The target is a Myb/SANT-like DNA-binding domain-containing protein from the mussel Dreissena polymorpha, and the sequence shown may be only one domain of it. Myb/SANT-like domains are typically small bundles of helices.

Target sequence: MEEEDMNESSQCHSWSKKEIDILLELVIENKNLLEGKHGPSVTEANKRKKWQEIVSAINACGVALRTVDTCKKKLRDLKKNARDYLNSFKVPKTGGGKEKKKLWYYDVVLDHIIGRDSPFLHGIAGN

The binder is a minibinder of 65 residues with three helices, the first two joined by a glycine-rich loop.

Starting design: MSKIIERPAENLKAVLLAALNEDKGGGSISVDDVIKTLEKFFKDDDNFNSALKSAIAEIKKKRAQ

Predicted starting complex, target first:
Amino acid sequence: MEEEDMNESSQCHSWSKKEIDILLELVIENKNLLEGKHGPSVTEANKRKKWQEIVSAINACGVALRTVDTCKKKLRDLKKNARDYLNSFKVPKTGGGKEKKKLWYYDVVLDHIIGRDSPFLHGIAGN
Amino acid sequence: MSKIIERPAENLKAVLLAALNEDKGGGSISVDDVIKTLEKFFKDDDNFNSALKSAIAEIKKKRAQ
């Protein structure tokens, strides 16, 4: 399901640190619901309710009006950026890699959302 | 259509009113859960907490209608 590559992560209103902090904290607090597939309370309806609550808290910052879809995409981008940062310390494939600046959220994402032993971090082709 | 809310206090009220409308309509969102999340996250931010108290007072009035 593709929507013409909406380009929202870089072309919409920039995400403030406060918005990102709220997103990450609430995702961490609700990780089992949002990422789990099992359990009597792990339902699509409950996931939607929690996402709507997260979006409401983010929009309370007064920066922009985010949607559930843009918040989910932002989370995906934050995870990718944290992974790319971690990979910048490994031997570059071509030796052309650039040193990346560490952003404040990388450790939070790696430690509490992805998990530093996650297959998501161990090499794309092998997993 | 997609308008940026001008002021943090006005934005906060708009957000909580939207959550209240979902709650009253029998939806799955709870304005009380949104308030609890905001109180937890911003408990050390005095400016935000002042705006939150004002927004909560308005929500309670609307809920009583």

The site lies mostly on target helices and ends in a short loop at G62, V63 and L65. Its middle is greasy or small: I22, L26, A57, A60 and C61. Charged residues surround this patch, with K18 and K49 positive and E25, E29 and E53 negative. The binder's helix 2 supplies much of the starting interface, helped by N11 and V15 on helix 1 and by the loop. Every structure and every outcome below is a computer prediction; none has been measured.

Each trial changes the template, the best design so far, and is compared with it.

### Trial 1: L12→K + I29→M

L12, on the binder's helix 1, makes slight contact with the target's A60. I29, in the loop before helix 2, rests against the target's Q52 and E53. The substitutions put a positive charge at 12 and a longer, flexible greasy chain at 29.

Scored together, the pair is predicted to be detrimental, and the template stays. The model gives no reliable placement for either new residue. A charge facing the small, nonpolar A60 may be part of the problem, but the two changes cannot be separated.

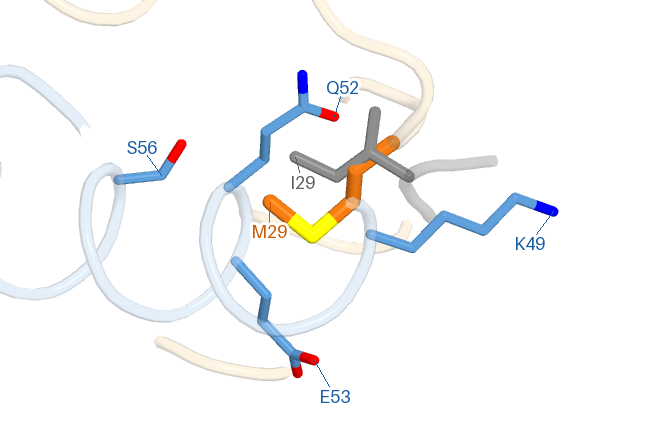
Close-up of I29→M, with the old side chain gray, the new one orange and the target's K49, Q52, E53 and S56 blue. In every panel, a dashed line is a polar contact in that particular model; only those that persist from model to model count as bonds in the text.

### Trial 2: I4→R

I4, near the start of the binder, lightly touches the target's loop at G62 and V63. Arginine replaces a greasy side chain with a long, charged one.

Checked in silico, I4→R looks like a wash, so the template stays. R4 has no lasting contact with the target, and N11 loses its hydrogen bond to the backbone of A60 while keeping the one to N59. I4 contributes little contact to begin with, which probably explains why so large a change costs so little.

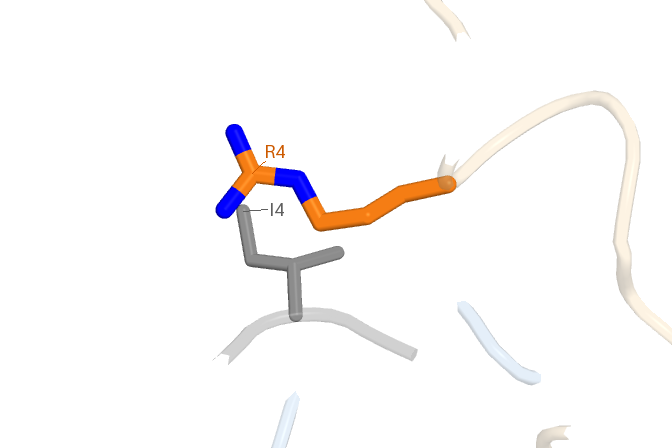
Close-up of I4→R, with the old binder laid onto the new pose; no target residue is close enough to be drawn.

### Trial 3: L12→N + F41→W

L12 is again the helix 1 residue beside A60. F41, on helix 2, sits against the target's D21, I22 and E25. Asparagine is polar, while tryptophan is a larger aromatic than phenylalanine.

In the L12→N + F41→W variant, the predicted bond with the target is weaker than in the template, which stays. Neither new side chain can be placed with confidence. Tryptophan's extra bulk may fit poorly beside I22, or polarity at 12 may do the harm; the pair does not say which.

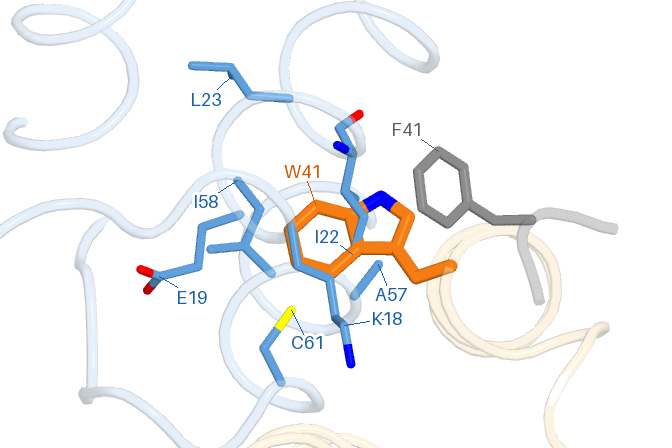
Close-up of F41→W, with the variant laid onto the earlier design's pose and the target's K18, E19, I22, L23, A57, I58 and C61 drawn.

### Trial 4: L38→R

L38, on the binder's helix 2, covers the target's A57 and A60. Arginine would bring a positive charge to this greasy spot.

The scored variant is predicted to be detrimental, and the template stays. The modelled position of R38 is too uncertain to read contacts from. The likely reason is polarity: two alanines offer a charged group nothing to pair with.

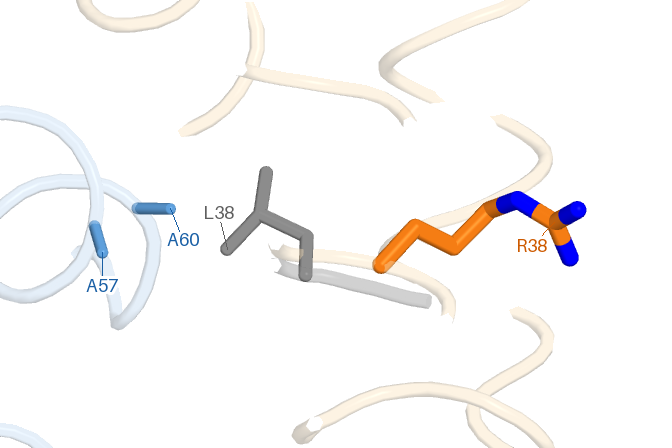
Close-up of L38→R, with the target's A57 and A60 drawn.

### Trial 5: I29→V + F41→M

I29 lies against Q52 and E53, and F41 against D21, I22 and E25. Valine is slightly smaller than isoleucine. Methionine stays greasy but gives up the aromatic ring for a flexible chain.

Checked in silico, the pair looks like a binder upgrade and becomes the new template. V29 keeps Q52 but not E53. M41 lies against I22, E25 and L26, and its backbone hydrogen-bonds to K18. N11 loses its bond to the backbone of A60. Methionine's flexibility may suit the greasy I22 and L26, though valine could share the credit.

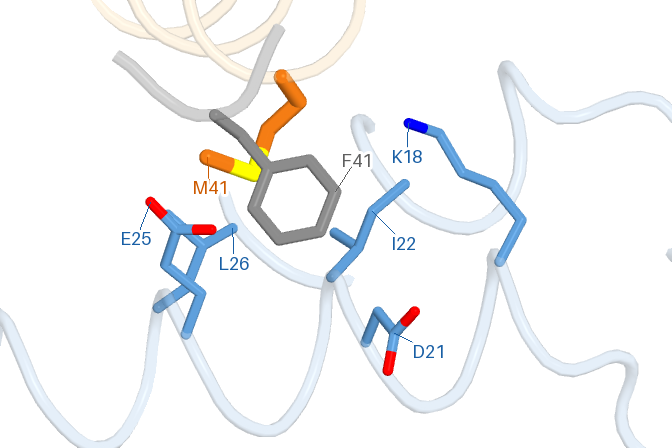
Close-up of F41→M, with the target's K18, D21, I22, E25 and L26 drawn.

### Trial 6: S28→G

S28, in the binder's loop, leans on the target's K49. Glycine removes its side chain altogether.

In the S28→G variant, the predicted bond with the target is about as strong as in the template, which stays. G28 now makes a backbone hydrogen bond to K49. That bond may offset the lost side-chain contact.

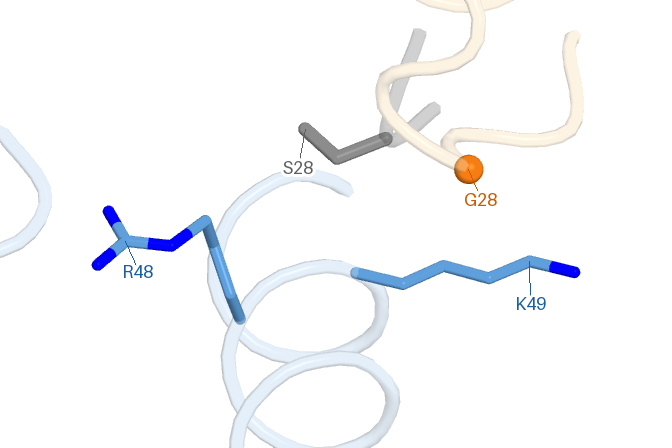
Close-up of S28→G, with the target's R48 and K49 drawn.

### Trial 7: V15→P + L38→Y

V15, on helix 1, sits against the target's S56 and N59, while L38 covers A57 and A60. Proline is a poor fit inside a helix, and tyrosine is a bulky aromatic with a polar hydroxyl.

Scored together, the substitutions are predicted to be strongly detrimental, and the template stays. Neither residue has a dependable modelled position. Proline may disturb helix 1 and tyrosine may be too large beside the alanines, but the trial cannot apportion the loss.

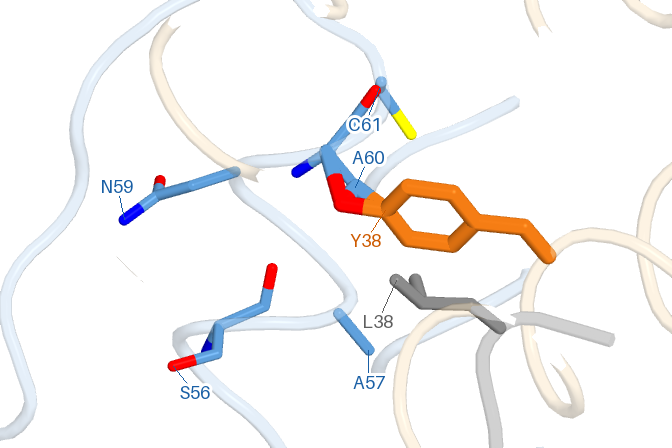
Close-up of L38→Y, with the target's S56, A57, N59, A60 and C61 drawn.

### Trial 8: G27→E

G27, in the binder's loop, has no lasting contact with the target. Glutamate gives it a long, negatively charged side chain.

Checked in silico, G27→E looks like a binder downgrade, and the template stays. E27 has no trustworthy placement. Since G27 touches nothing steadily, the contacts do not explain the loss.

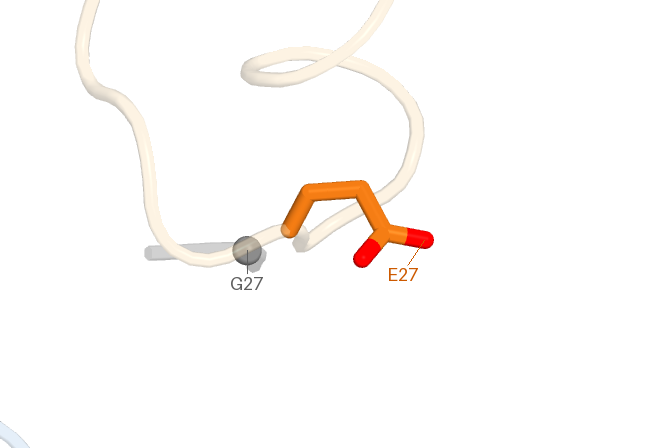
Close-up of G27→E; no target residue is close enough to be drawn.

### Trial 9: T37→L

T37, on the binder's helix 2, rests against the target's L26. Leucine is larger and fully greasy.

In the T37→L variant, the predicted bond with the target is weaker than in the template, which stays. The model does not settle where L37 goes. A greasy residue might be expected to suit L26, so leucine's added size, or the loss of threonine's hydroxyl, may matter more.

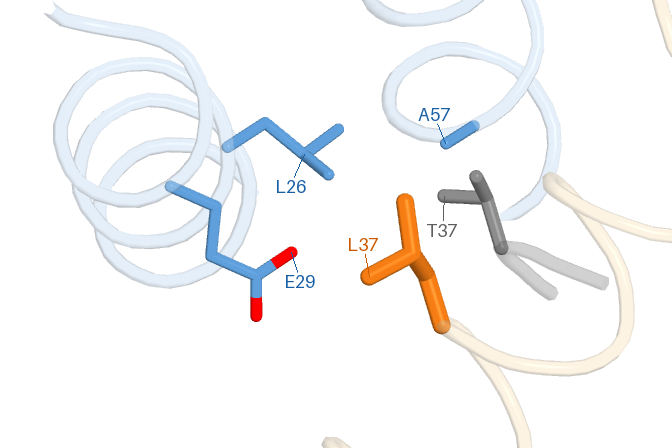
Close-up of T37→L, with the target's L26, E29 and A57 drawn.

### Trial 10: S30→G

S30, at the end of the binder's loop, only grazes the target's E53. Glycine takes away its small polar side chain.

The scored variant is predicted to be strongly detrimental, and the template stays. No contacts can be read reliably for G30. So slight a contact with E53 does not account for so large a drop.

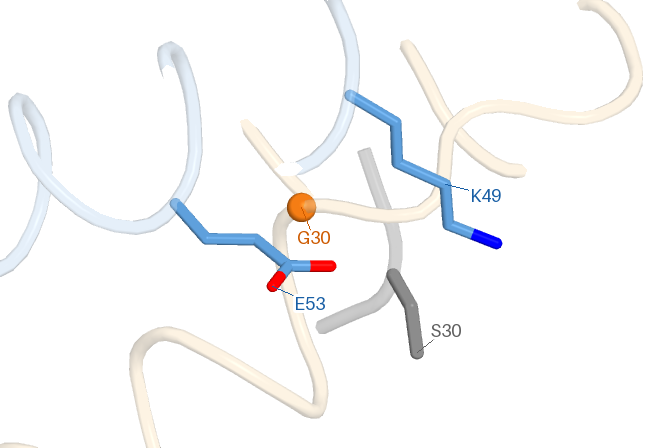
Close-up of S30→G, with the variant laid onto the earlier design's pose and the target's K49 and E53 drawn.

### Trial 11: L38→I

L38 covers A57 and A60 from the binder's helix 2. Isoleucine has the same number of atoms and is just as greasy, but it branches closer to the backbone.

Checked in silico, L38→I looks like a large binder upgrade and becomes the new template. I38 touches the same two alanines. Elsewhere, N11 regains its hydrogen bond to the backbone of A60, and F42 now reaches A60 too. The changed shape may let the surrounding residues settle closer, though these modest gains do not fully explain the size of the improvement.

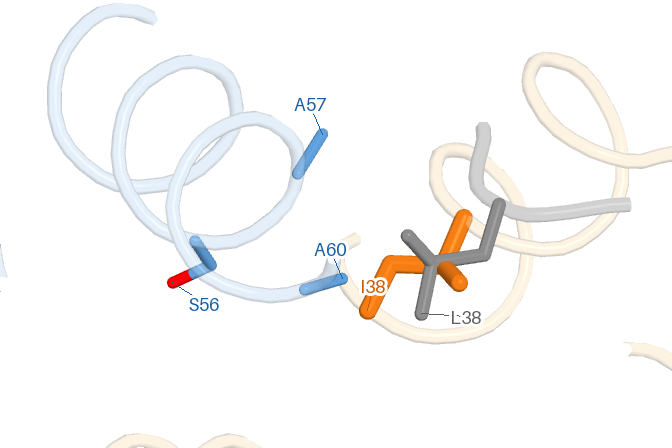
Close-up of L38→I, with the target's S56, A57 and A60 drawn.

### Trial 12: I4→L + S28→M

I4 lightly touches the target's H13, G62 and V63, and S28 does the same with R48, K49 and Q52. Leucine keeps position 4 greasy, while methionine makes position 28 larger and greasy.

In the I4→L + S28→M variant, the predicted bond with the target is much weaker than in the template, which stays. Neither new side chain has a clear position. A greasy chain among the polar R48, K49 and Q52 is a plausible culprit, but the trial does not isolate it.

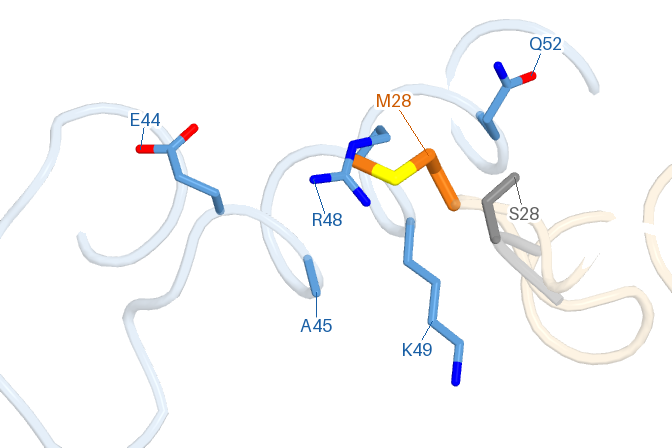
Close-up of S28→M, with the variant laid onto the earlier design's pose and the target's E44, A45, R48, K49 and Q52 drawn.

### Trial 13: F48→E

F48, on the binder's helix 3, sits against the target's A60. Glutamate swaps a greasy aromatic for a negative charge.

The scored variant is predicted to be strongly detrimental, and the template stays. E48 makes no lasting contact with the target. A charged side chain probably gains nothing from A60, so the greasy contact is lost without replacement.

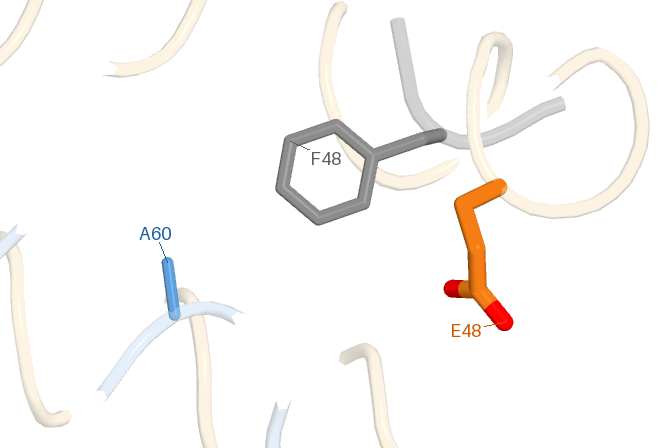
Close-up of F48→E, with the target's A60 drawn.

### Trial 14: D33→E + K40→Q

D33, on helix 2, forms a salt bridge with the target's K49 but also lies close to E53, which has the same charge. K40, further along the helix, forms a salt bridge with the target's E29. Glutamate keeps the negative charge on a longer chain; glutamine removes the positive one.

Checked in silico, the pair looks like a large binder downgrade, and the template stays. Neither replacement is placed reliably. Glutamine cannot form a salt bridge with E29, which may account for some of the loss, but the share due to D33→E is unknown.

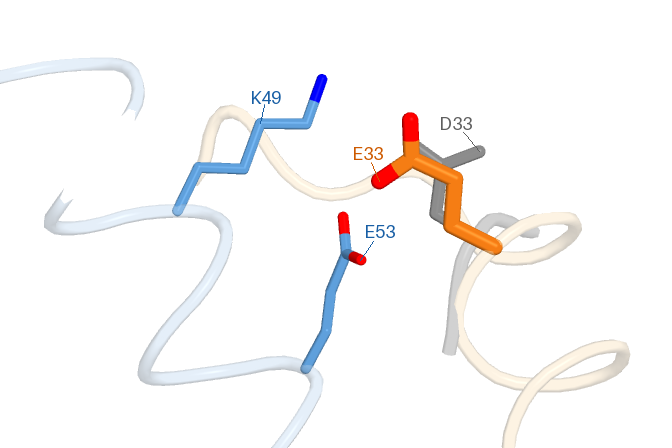
Close-up of D33→E, with the variant laid onto the earlier design's pose and the target's K49 and E53 drawn.

### Trial 15: K40→R

K40 forms a salt bridge with E29. Arginine keeps the positive charge but carries it on a larger, flatter group.

In the K40→R variant, the predicted bond with the target is stronger than in the template, and the variant becomes the new one. R40 keeps the salt bridge with E29. Arginine can offer more hydrogen bonds than lysine, which may help, but the listed contact is unchanged and does not itself explain the gain.

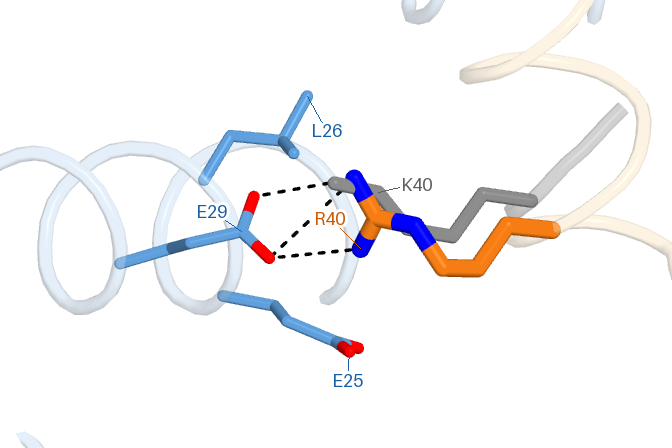
Close-up of K40→R, with the target's E25, L26 and E29 drawn.

### Trial 16: G27→E

The substitution from trial 8 is made again, now on a template with I38 and R40. Here G27 lightly touches the target's K49.

The scored variant is predicted to be strongly detrimental, and the template stays. E27 again lacks a reliable position. Its charge is opposite to that of K49, so simple attraction would suggest a gain; the contacts do not show why the reverse is predicted.

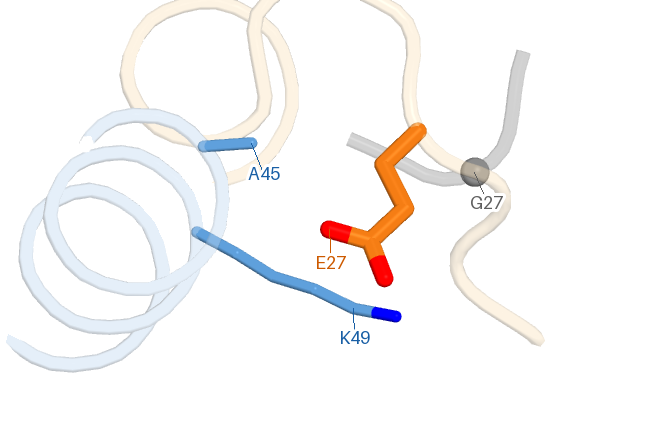
Close-up of G27→E, with the variant laid onto the earlier design's pose and the target's A45 and K49 drawn.

### The final design

The best design overall is the template from trial 15. It differs from the start by I29→V, L38→I, K40→R and F41→M, and is predicted to bind far better.

Final design: MSKIIERPAENLKAVLLAALNEDKGGGSVSVDDVIKTIERMFKDDDNFNSALKSAIAEIKKKRAQ

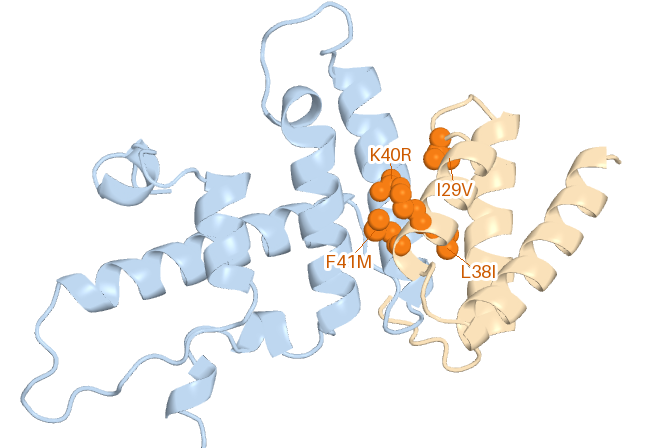
The whole final complex, with the target pale blue, the binder pale orange and the side chains that differ from the start shown as orange spheres.

### What this target wants from a binder

The predictions favor a greasy face on helix 2. Position 38, over A57 and A60, is the clearest case: isoleucine beats leucine, arginine loses, and tyrosine loses in company with a proline at 15. Position 41, beside I22 and L26, seems to suit methionine, though that gain came together with valine at 29. V34 and F42 also line this face but were never varied. On helix 3, position 48 wants a greasy residue such as phenylalanine against A60, not a negative charge.

Around that patch, charge and polarity matter. Position 40 should be positive to pair with E29, with arginine preferred to lysine. Threonine is favored over leucine at 37, and in the final model it also hydrogen-bonds to E53. Aspartate at 33 is best kept, although its replacement was tried only alongside another change. On helix 1, N11 hydrogen-bonds to the backbone of N59 and A60 and is worth preserving. Polar residues at 12 appear only in losing pairs, so caution there is reasonable but unproven.

In the loop, glutamate at 27 and glycine at 30 are best avoided, even though the contacts do not say why. Position 28 tolerates glycine, and position 4 tolerated arginine in the starting design. The broad lesson is to match greasy to greasy in the center and opposite charges at the rim, and to remember that a good match on paper, such as leucine facing L26, can still be predicted to lose.